How can one binder suit a surface that mixes hydrophobic side chains, acids, lysines and histidines across helices and loops? Burying hydrocarbon is generally favorable, but a polar group stripped of water needs a new partner. This is the problem posed by a site on a DNA-binding helix-turn-helix protein from Anaerofustis stercorihominis.

Target sequence: MKIEEAFSIRIKYLLKEKGMTAEELSKKSDVSLNYINKLITGTAKNLHIQEMGQISIAFEMPLHEFLDDEVFHHLETKYTKK

The binder starts as this 125-residue nanobody: QVQLVESGGGVVQPGRSLRLSCAASGSGFILIIMGWYRQAPGKQRELVASILASSGSTNYADSVKGRFTISRDNSKNTMYLQMNSLKPEDTAVYYCYAFVLARGLSGAAEVYKYWGQGTQVTVSS

Co-folded model of the target and the binder:
Amino acid sequence: MKIEEAFSIRIKYLLKEKGMTAEELSKKSDVSLNYINKLITGTAKNLHIQEMGQISIAFEMPLHEFLDDEVFHHLETKYTKK
Amino acid sequence: QVQLVESGGGVVQPGRSLRLSCAASGSGFILIIMGWYRQAPGKQRELVASILASSGSTNYADSVKGRFTISRDNSKNTMYLQMNSLKPEDTAVYYCYAFVLARGLSGAAEVYKYWGQGTQVTVSS
């Protein structure tokens, strides 16, 4: 799957687990609600590492902990040879 | 950029052990997963084992469970594959791989998969 899909799955799980709304996530992360909704639907474009970090911190975890989930074992290959 | 360097392959008799190493180097990336694939002659490349960079959570192919152990030294970005009770069926080129998150040319976060050059493991009597 693409990174956008994996990120969407992870966000939806954490919203449910923590009882948080998209509006609360937007406020805590300082990422616009419109963009949060695109992330949730897997249609967001140009997701930057800084925004990924802001969202993870809103869930009270560093980015490496956010990425530490089985969903990220199934990412599509976009690769550069050595 | 990320570079992966494997070592530790060789020729051994069935029932013996080998330990493979893979060192990741470079900058400007967040390491997500490291792992090993293998490819035997005339066969498709298959996943052997993977490890999450942060927690060390592991995943194994059924064919190697209980015999192979993947581990990681976070301080060195180095991963290991301990291969015990080796069988002739384990004969293959073993490739280290890594998934990383880095900034692409557009400035957006991108996932990149890097491969090592491979190391040969041969198990024969």

All structures and binding outcomes here are computed rather than measured. Mutations are always in the binder, numbered sequentially rather than by an antibody scheme. Each variant is made from, and compared with, the best design so far.

## Variant 1

The starting design has no reliable pose, so A108 in CDR3 has no assignable contacts. Is A108→E good or bad for binding?

Prediction: Bad. The binder still lacks a dependable placement, so contacts cannot explain the decline. The starting design stays.

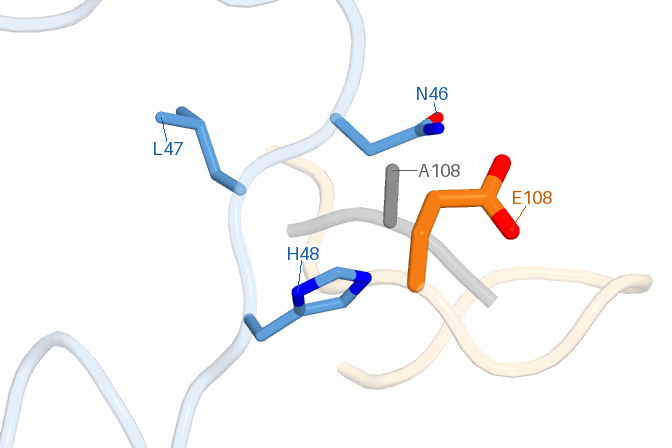
A108→E near target N46, L47 and H48, with the old side chain gray, the new one orange and target residues blue. These views use one predicted model apiece and draw its polar contacts as dashes; the text follows the consensus of the predictions, so the two can differ.

## Variant 2

Again, the old residues have no assignable contacts. Do L52→T and S55→Y in CDR2, with A108→T in CDR3, reduce affinity?

Prediction: No, affinity seems to increase. A pose emerges in which T52 hydrogen-bonds to target D68 and rests against D68 and H73. Y55 grazes target D68, and T108 meets target N46. A small hydroxyl-bearing residue plausibly suits the acid better than leucine, though no mutation is isolated. All three carry forward.

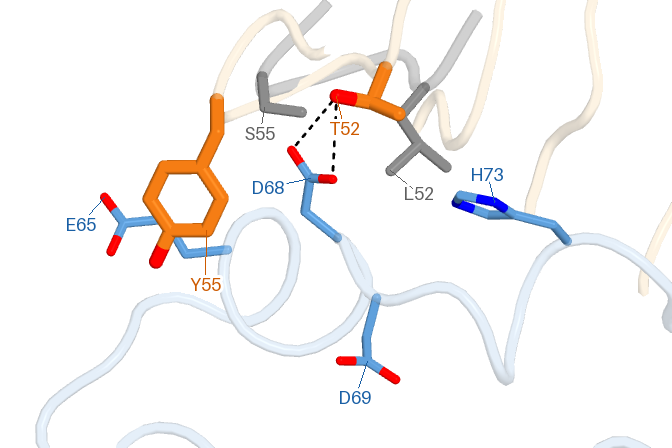
L52→T and S55→Y near target E65, D68, D69 and H73.

## Variant 3

Binder T52 hydrogen-bonds to target D68 and lies against H73. How would you describe the impact of T52→K on binding?

Prediction: Strongly negative, most likely. The binder loses its reliable pose. Lysine could in principle pair with an aspartate, but is probably too long for this spot. T52 stays.

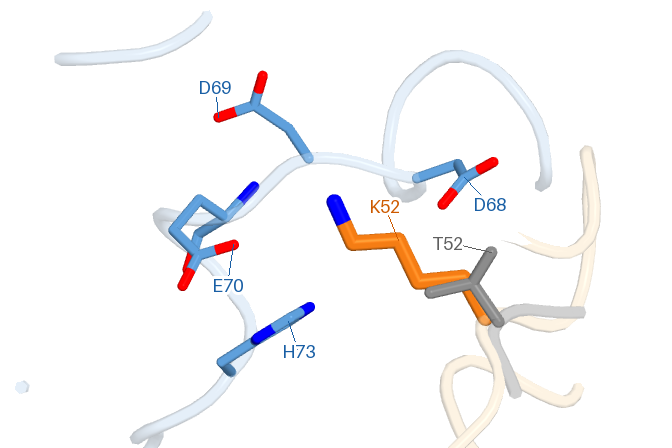
T52→K near target D68, D69, E70 and H73.

## Variant 4

G107 in CDR3 hydrogen-bonds through its backbone to target H48. Good or bad for binding: G107→H?

Prediction: Neither good nor bad. Histidine keeps the bond, which needs no side chain. Elsewhere, binder N59 gains contact with target H73, while binder V111 leaves target L75. The mutation is not kept.

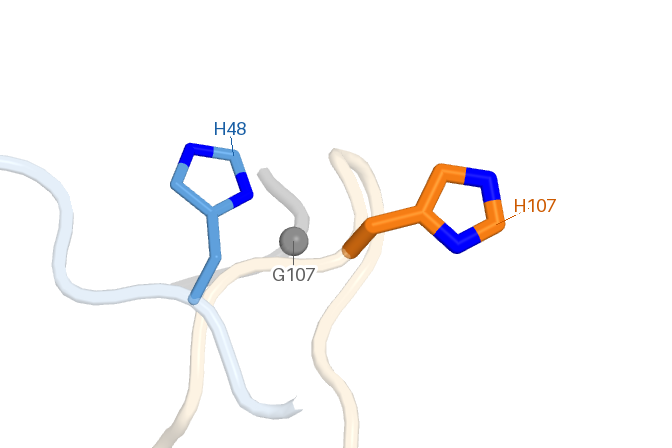
G107→H beside target H48.

## Variant 5

S54 in CDR2 sits against target D68. Does S54→H reduce the binder's affinity for the target?

Prediction: No, affinity seems to increase. H54 spans target H64, E65 and D68, with a backbone hydrogen bond to D68, and binder Y55 gains a hydrogen bond to target E65. The ring probably covers surface that serine leaves open. H54 carries forward.

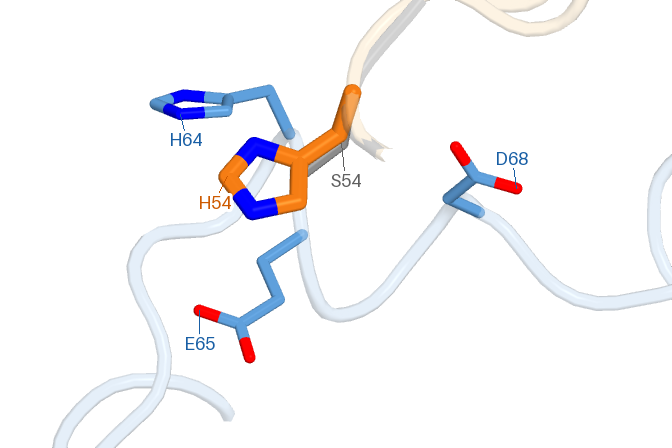
S54→H near target H64, E65 and D68.

## Variant 6

F99 in CDR3 contacts target T77. What impact does F99→M have on binding?

Prediction: Positive, most likely. M99 reaches target H73 and L75 as well as T77, and binder K113 also settles against target T77. A flexible hydrophobic chain may follow this loop better than a rigid ring. M99 joins the best design so far.

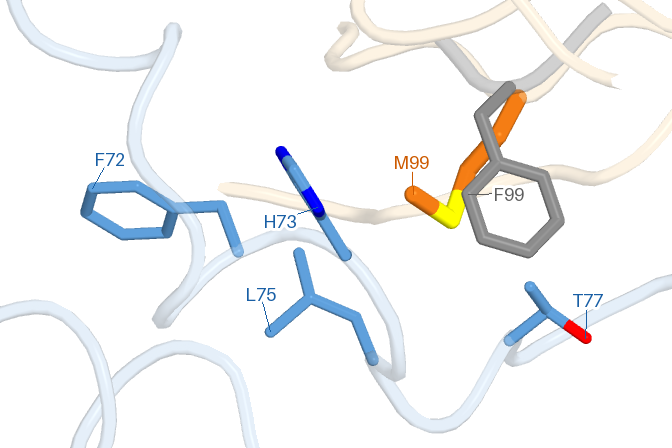
F99→M near target F72, H73, L75 and T77.

## Variant 7

Y114 in CDR3 leans on target K81. Is Y114→F good or bad for binding?

Prediction: Neither. F114 only brushes target T80, suggesting that the hydroxyl and the old lysine contact contribute little. Y114 remains.

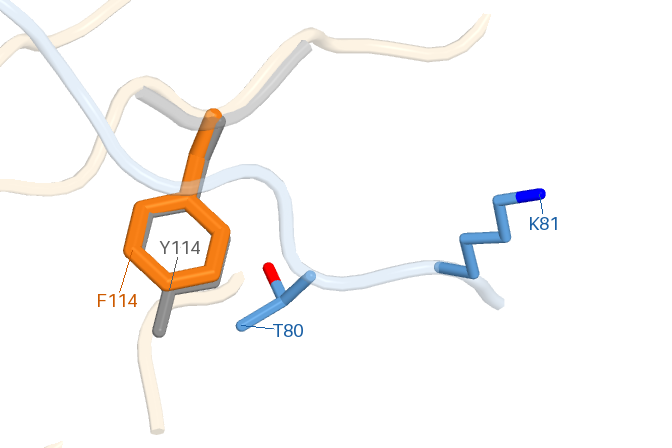
Y114→F near target T80 and K81.

## Variant 8

Binder T52 hydrogen-bonds to target D68, binder S106 grazes target H48, and binder A109 pairs backbones with target L47. Do T52→L, S106→P and A109→F reduce affinity?

Prediction: Yes, affinity seems to fall sharply. No trustworthy pose remains. Leucine removes a hydroxyl, proline restricts the backbone, and phenylalanine adds bulk where the chains meet closely. Any could be responsible, and none is kept.

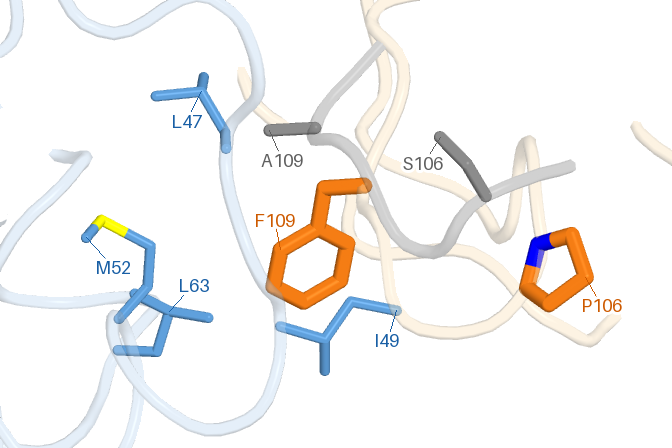
A109→F and S106→P with target L47, I49, M52 and L63.

## Variant 9

I33 in CDR1 rests on target H73. How would you describe the impact of I33→L on binding?

Prediction: Negligible, most likely. Leucine makes the same contact, so the location of the side chain's branch appears unimportant here. I33 stays.

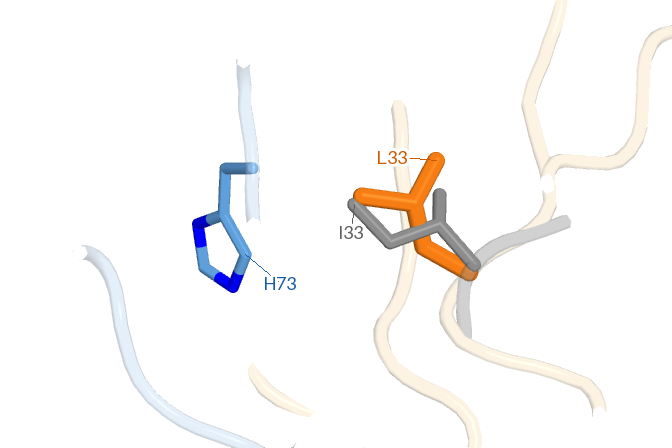
I33→L beside target H73.

## Variant 10

Binder H54 covers target H64, E65 and D68, while R103 in CDR3 contacts target I49. Good or bad for binding: H54→Y with R103→S?

Prediction: Good. Y54 keeps histidine's contacts, and S103 only skims target I49. Binder L101 gains target I3, although binder G107 loses a backbone bond to target I49 and binder T108 leaves target H48. The larger ring may fit better, or removing a charge beside hydrophobic surface may help. Both mutations carry forward.

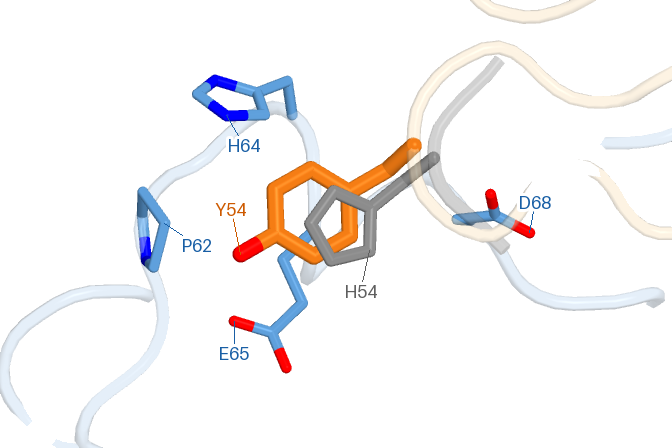
H54→Y near target P62, H64, E65 and D68.

## Variant 11

I30 in CDR1 lies against target L63 and H64. Binder Y54 covers target H64, E65 and D68, and binder Y114 grazes target K81. Do I30→E, Y54→I and Y114→R reduce affinity?

Prediction: Yes, affinity seems to decrease greatly. E30 makes only glancing contacts, I54 misses target E65, and R114 brushes target K82. Binder T52, Y55 and M99 also lose packing. A charge beside target leucines and the missing ring are plausible causes, but cannot be separated. All three are discarded.

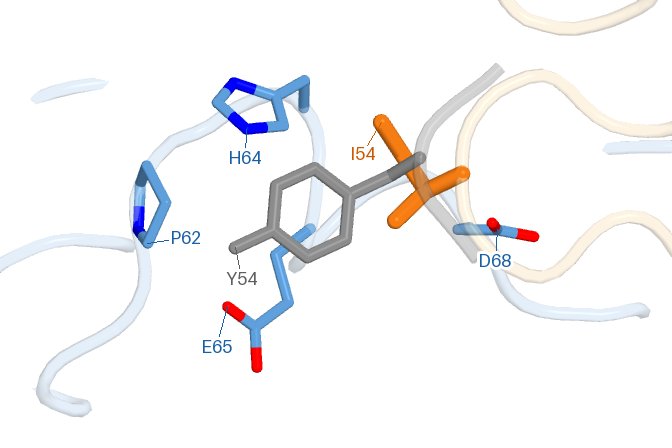
Y54→I near target P62, H64, E65 and D68.

## Variant 12

Binder Y54 and Y55 both lie against target E65 and D68, and Y55 hydrogen-bonds to E65. What impact do Y54→S and Y55→S have on binding?

Prediction: Negative, most likely. S54 touches only target D68, and S55 hydrogen-bonds to that same acid, while binder T52 loses its packing there. Uncovering target H64 and E65 probably outweighs the new serine bond. Both tyrosines stay.

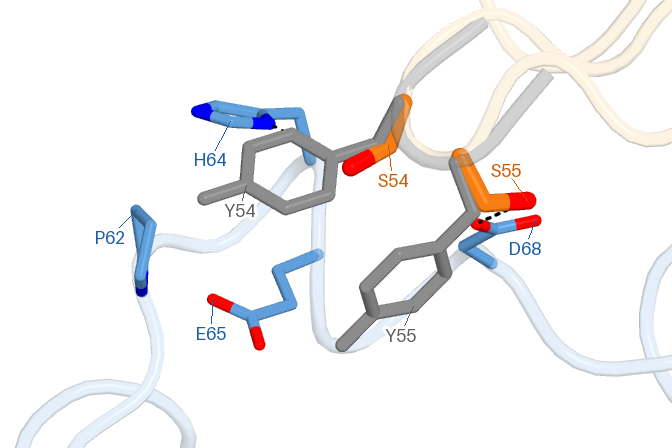
Y54→S and Y55→S near target P62, H64, E65 and D68.

## Variant 13

Binder Y54 spreads over target H64, E65 and D68. Is Y54→S alone good or bad for binding?

Prediction: Bad. Serine retains the contacts with both acids and hydrogen-bonds to the backbone of target H64, but no longer packs against that residue. Broad ring contact appears to be worth more than the added bond. Y54 is retained.

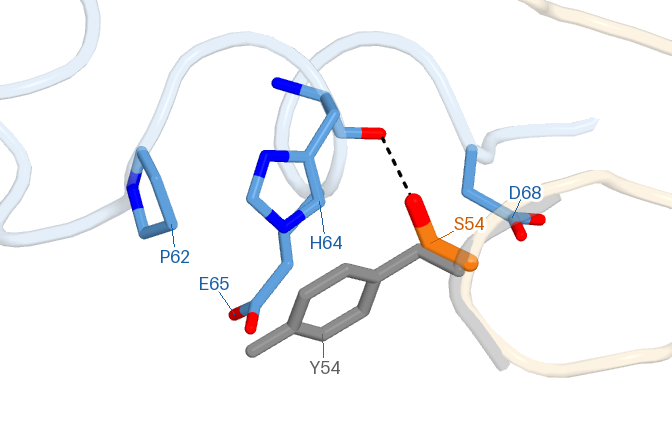
Y54→S beside target P62, H64, E65 and D68.

## Variant 14

Binder I30 contacts target L63 and H64. In CDR3, L101 nestles against target I3, I49 and M52, and G107 grazes target H48. Do I30→Y, L101→F and G107→S reduce affinity?

Prediction: Yes, affinity seems to drop steeply. Y30 adds target I49 and L67, F101 adds target F7, L63 and L67, and the S107 backbone bonds to target H48. Binder M99, however, loses target L75. The mostly expanded contacts do not explain the drop, though two new rings might crowd the same patch. None is kept.

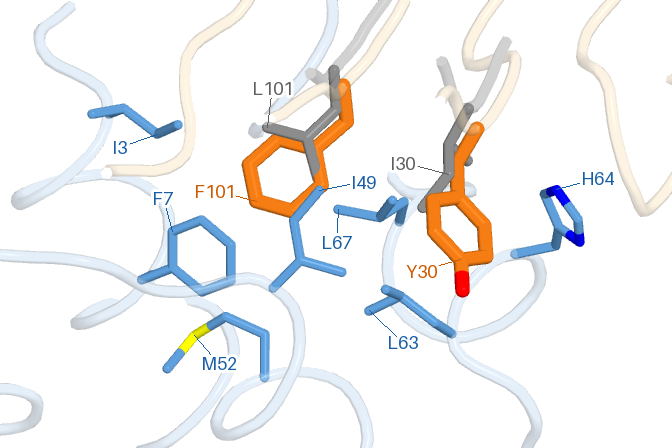
L101→F and I30→Y among target I3, F7, I49, M52, L63, H64 and L67.

## Variant 15

Binder I30 sits on target L63 and H64. How would you describe the impact of I30→Q on binding?

Prediction: Negative, most likely. Q30 only skims target L63, H64 and L67. Binder L101 loses target I3, despite CDR3 gains at target L47 and I49. A polar amide probably suits this leucine-rich surface less well than compact hydrocarbon. I30 stays.

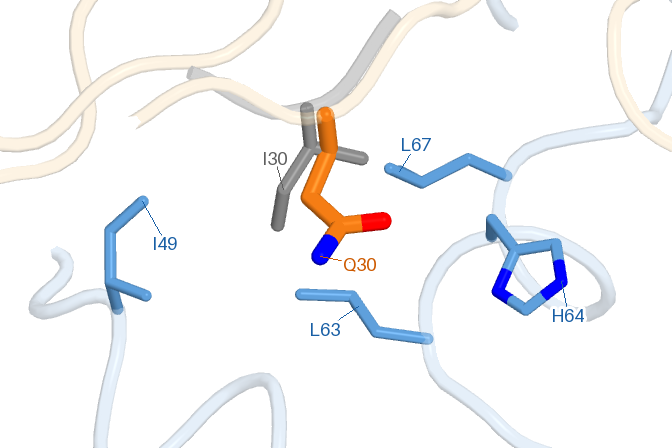
I30→Q near target I49, L63, H64 and L67.

## Variant 16

Binder Y54 covers target H64, E65 and D68, binder S103 brushes target I49, and binder T108 meets target N46. Good or bad for binding: Y54→S, S103→R and T108→A?

Prediction: Bad. S54 trades packing against target H64 for hydrogen bonds, while R103 and A108 keep their predecessors' contacts. Since Y54→S alone is also unfavorable, the lost ring could suffice as an explanation. The best design so far is unchanged.

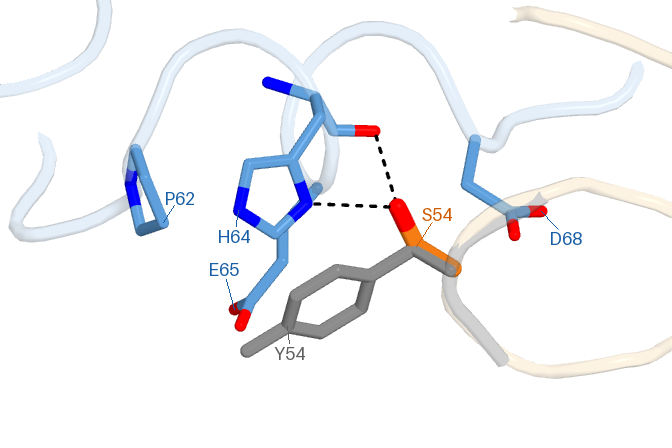
Y54→S with target P62, H64, E65 and D68.

## Variant 17

Binder Y55 lies over target E65 and D68 and hydrogen-bonds to both, using its backbone for D68. Does Y55→R reduce affinity?

Prediction: Yes, affinity seems to decrease. R55 forms salt bridges with both acids but also approaches the positive target R10, and binder L101 loses target I3. Repulsion and the cost of dehydrating charges may outweigh the bridges. Y55 remains.

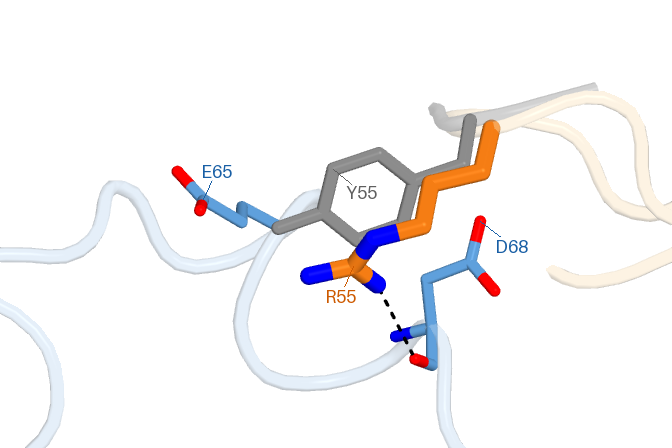
Y55→R near target E65 and D68.

## Variant 18

Binder T52 hydrogen-bonds to target D68, binder L101 contacts target I3, I49 and M52, and binder G107 grazes target H48. What impact do T52→I, L101→I and G107→S have on binding?

Prediction: Strongly negative, most likely. I52 touches only target H73, and binder Y54 loses target E65 and D68. I101 keeps leucine's partners and adds target L67, while the S107 backbone bonds to target H48. The losses cluster in CDR2, pointing to threonine's missing hydroxyl without isolating it. All three are dropped.

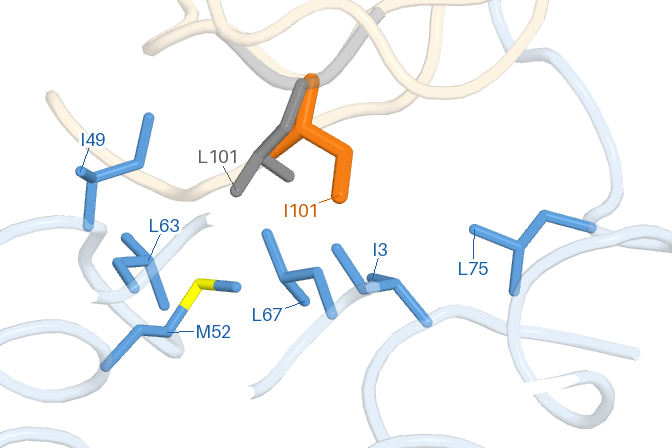
L101→I among target I3, I49, M52, L63, L67 and L75.

## Variant 19

Binder Y55 rests on target E65 and D68, with a hydrogen bond to E65. Is Y55→S alone good or bad for binding?

Prediction: Bad. S55 bonds to target D68 but no longer reaches E65. Binder Y54 gains a bond to target E65 yet loses its backbone bond to D68, and binder T52 loses packing there. Tyrosine probably helps seat CDR2 across both acids, and it stays.

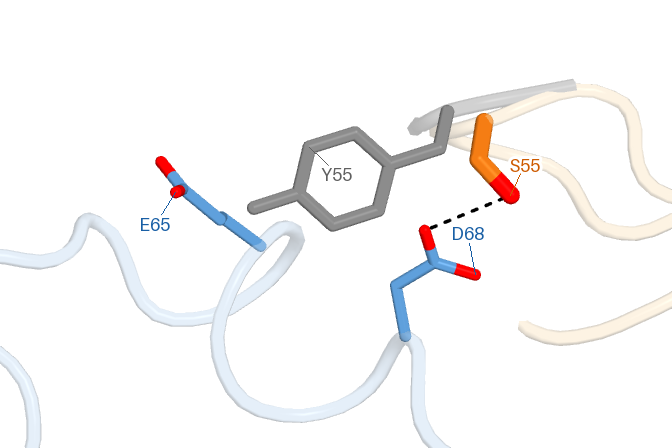
Y55→S near target E65 and D68.

## What the target wants

The best design overall is variant 10: QVQLVESGGGVVQPGRSLRLSCAASGSGFILIIMGWYRQAPGKQRELVASITAYYGSTNYADSVKGRFTISRDNSKNTMYLQMNSLKPEDTAVYYCYAMVLASGLSGTAEVYKYWGQGTQVTVSS

It carries L52→T, S54→Y, S55→Y, F99→M, R103→S and A108→T. Its predicted binding is far better than that of the starting design, and its modelled interface is moderately confident.

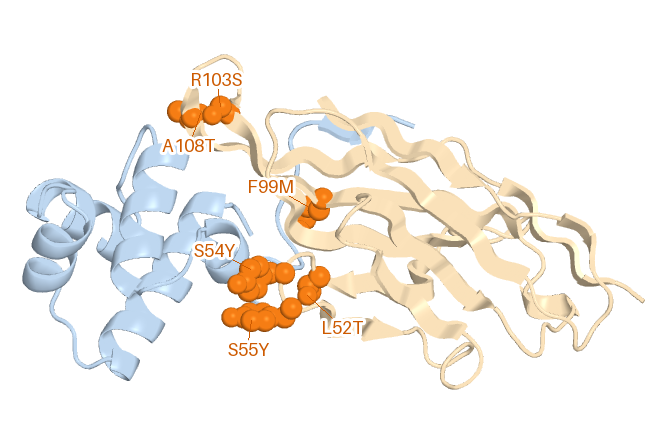
The whole final complex, with the target pale blue, the binder pale orange and side chains that differ from the start as orange spheres.

Around target H64, E65 and D68, the predictions favor neutral side chains that combine packing with hydrogen bonding. Binder position 52 does best with threonine, whose hydroxyl bonds to target D68. Positions 54 and 55 favor rings, with tyrosine at both in the best design.

On the hydrophobic surface, they favor medium-sized nonpolar side chains: binder I30 against target L63 and H64, binder M99 against target H73 and L75, and binder L101 against target I3, I49 and M52. The case for L101 is less direct, since it changes only alongside other residues.

Further along CDR3, binder A109 and V111 form backbone hydrogen bonds with target L47 and K78, respectively, and binder E110 makes a salt bridge with target K78. No variant tests these positions alone. The single changes at binder positions 33, 107 and 114 make little predicted difference.

The predictions disfavor positive charge at binder position 52 or 55 despite the nearby acids, serine at 54 or 55, and a polar residue at 30. Combinations that put leucine or isoleucine at 52, or rings at both 30 and 101, also fare poorly. An extra contact or salt bridge is no guarantee of better predicted binding, because the side chain must also suit its surroundings in size and polarity.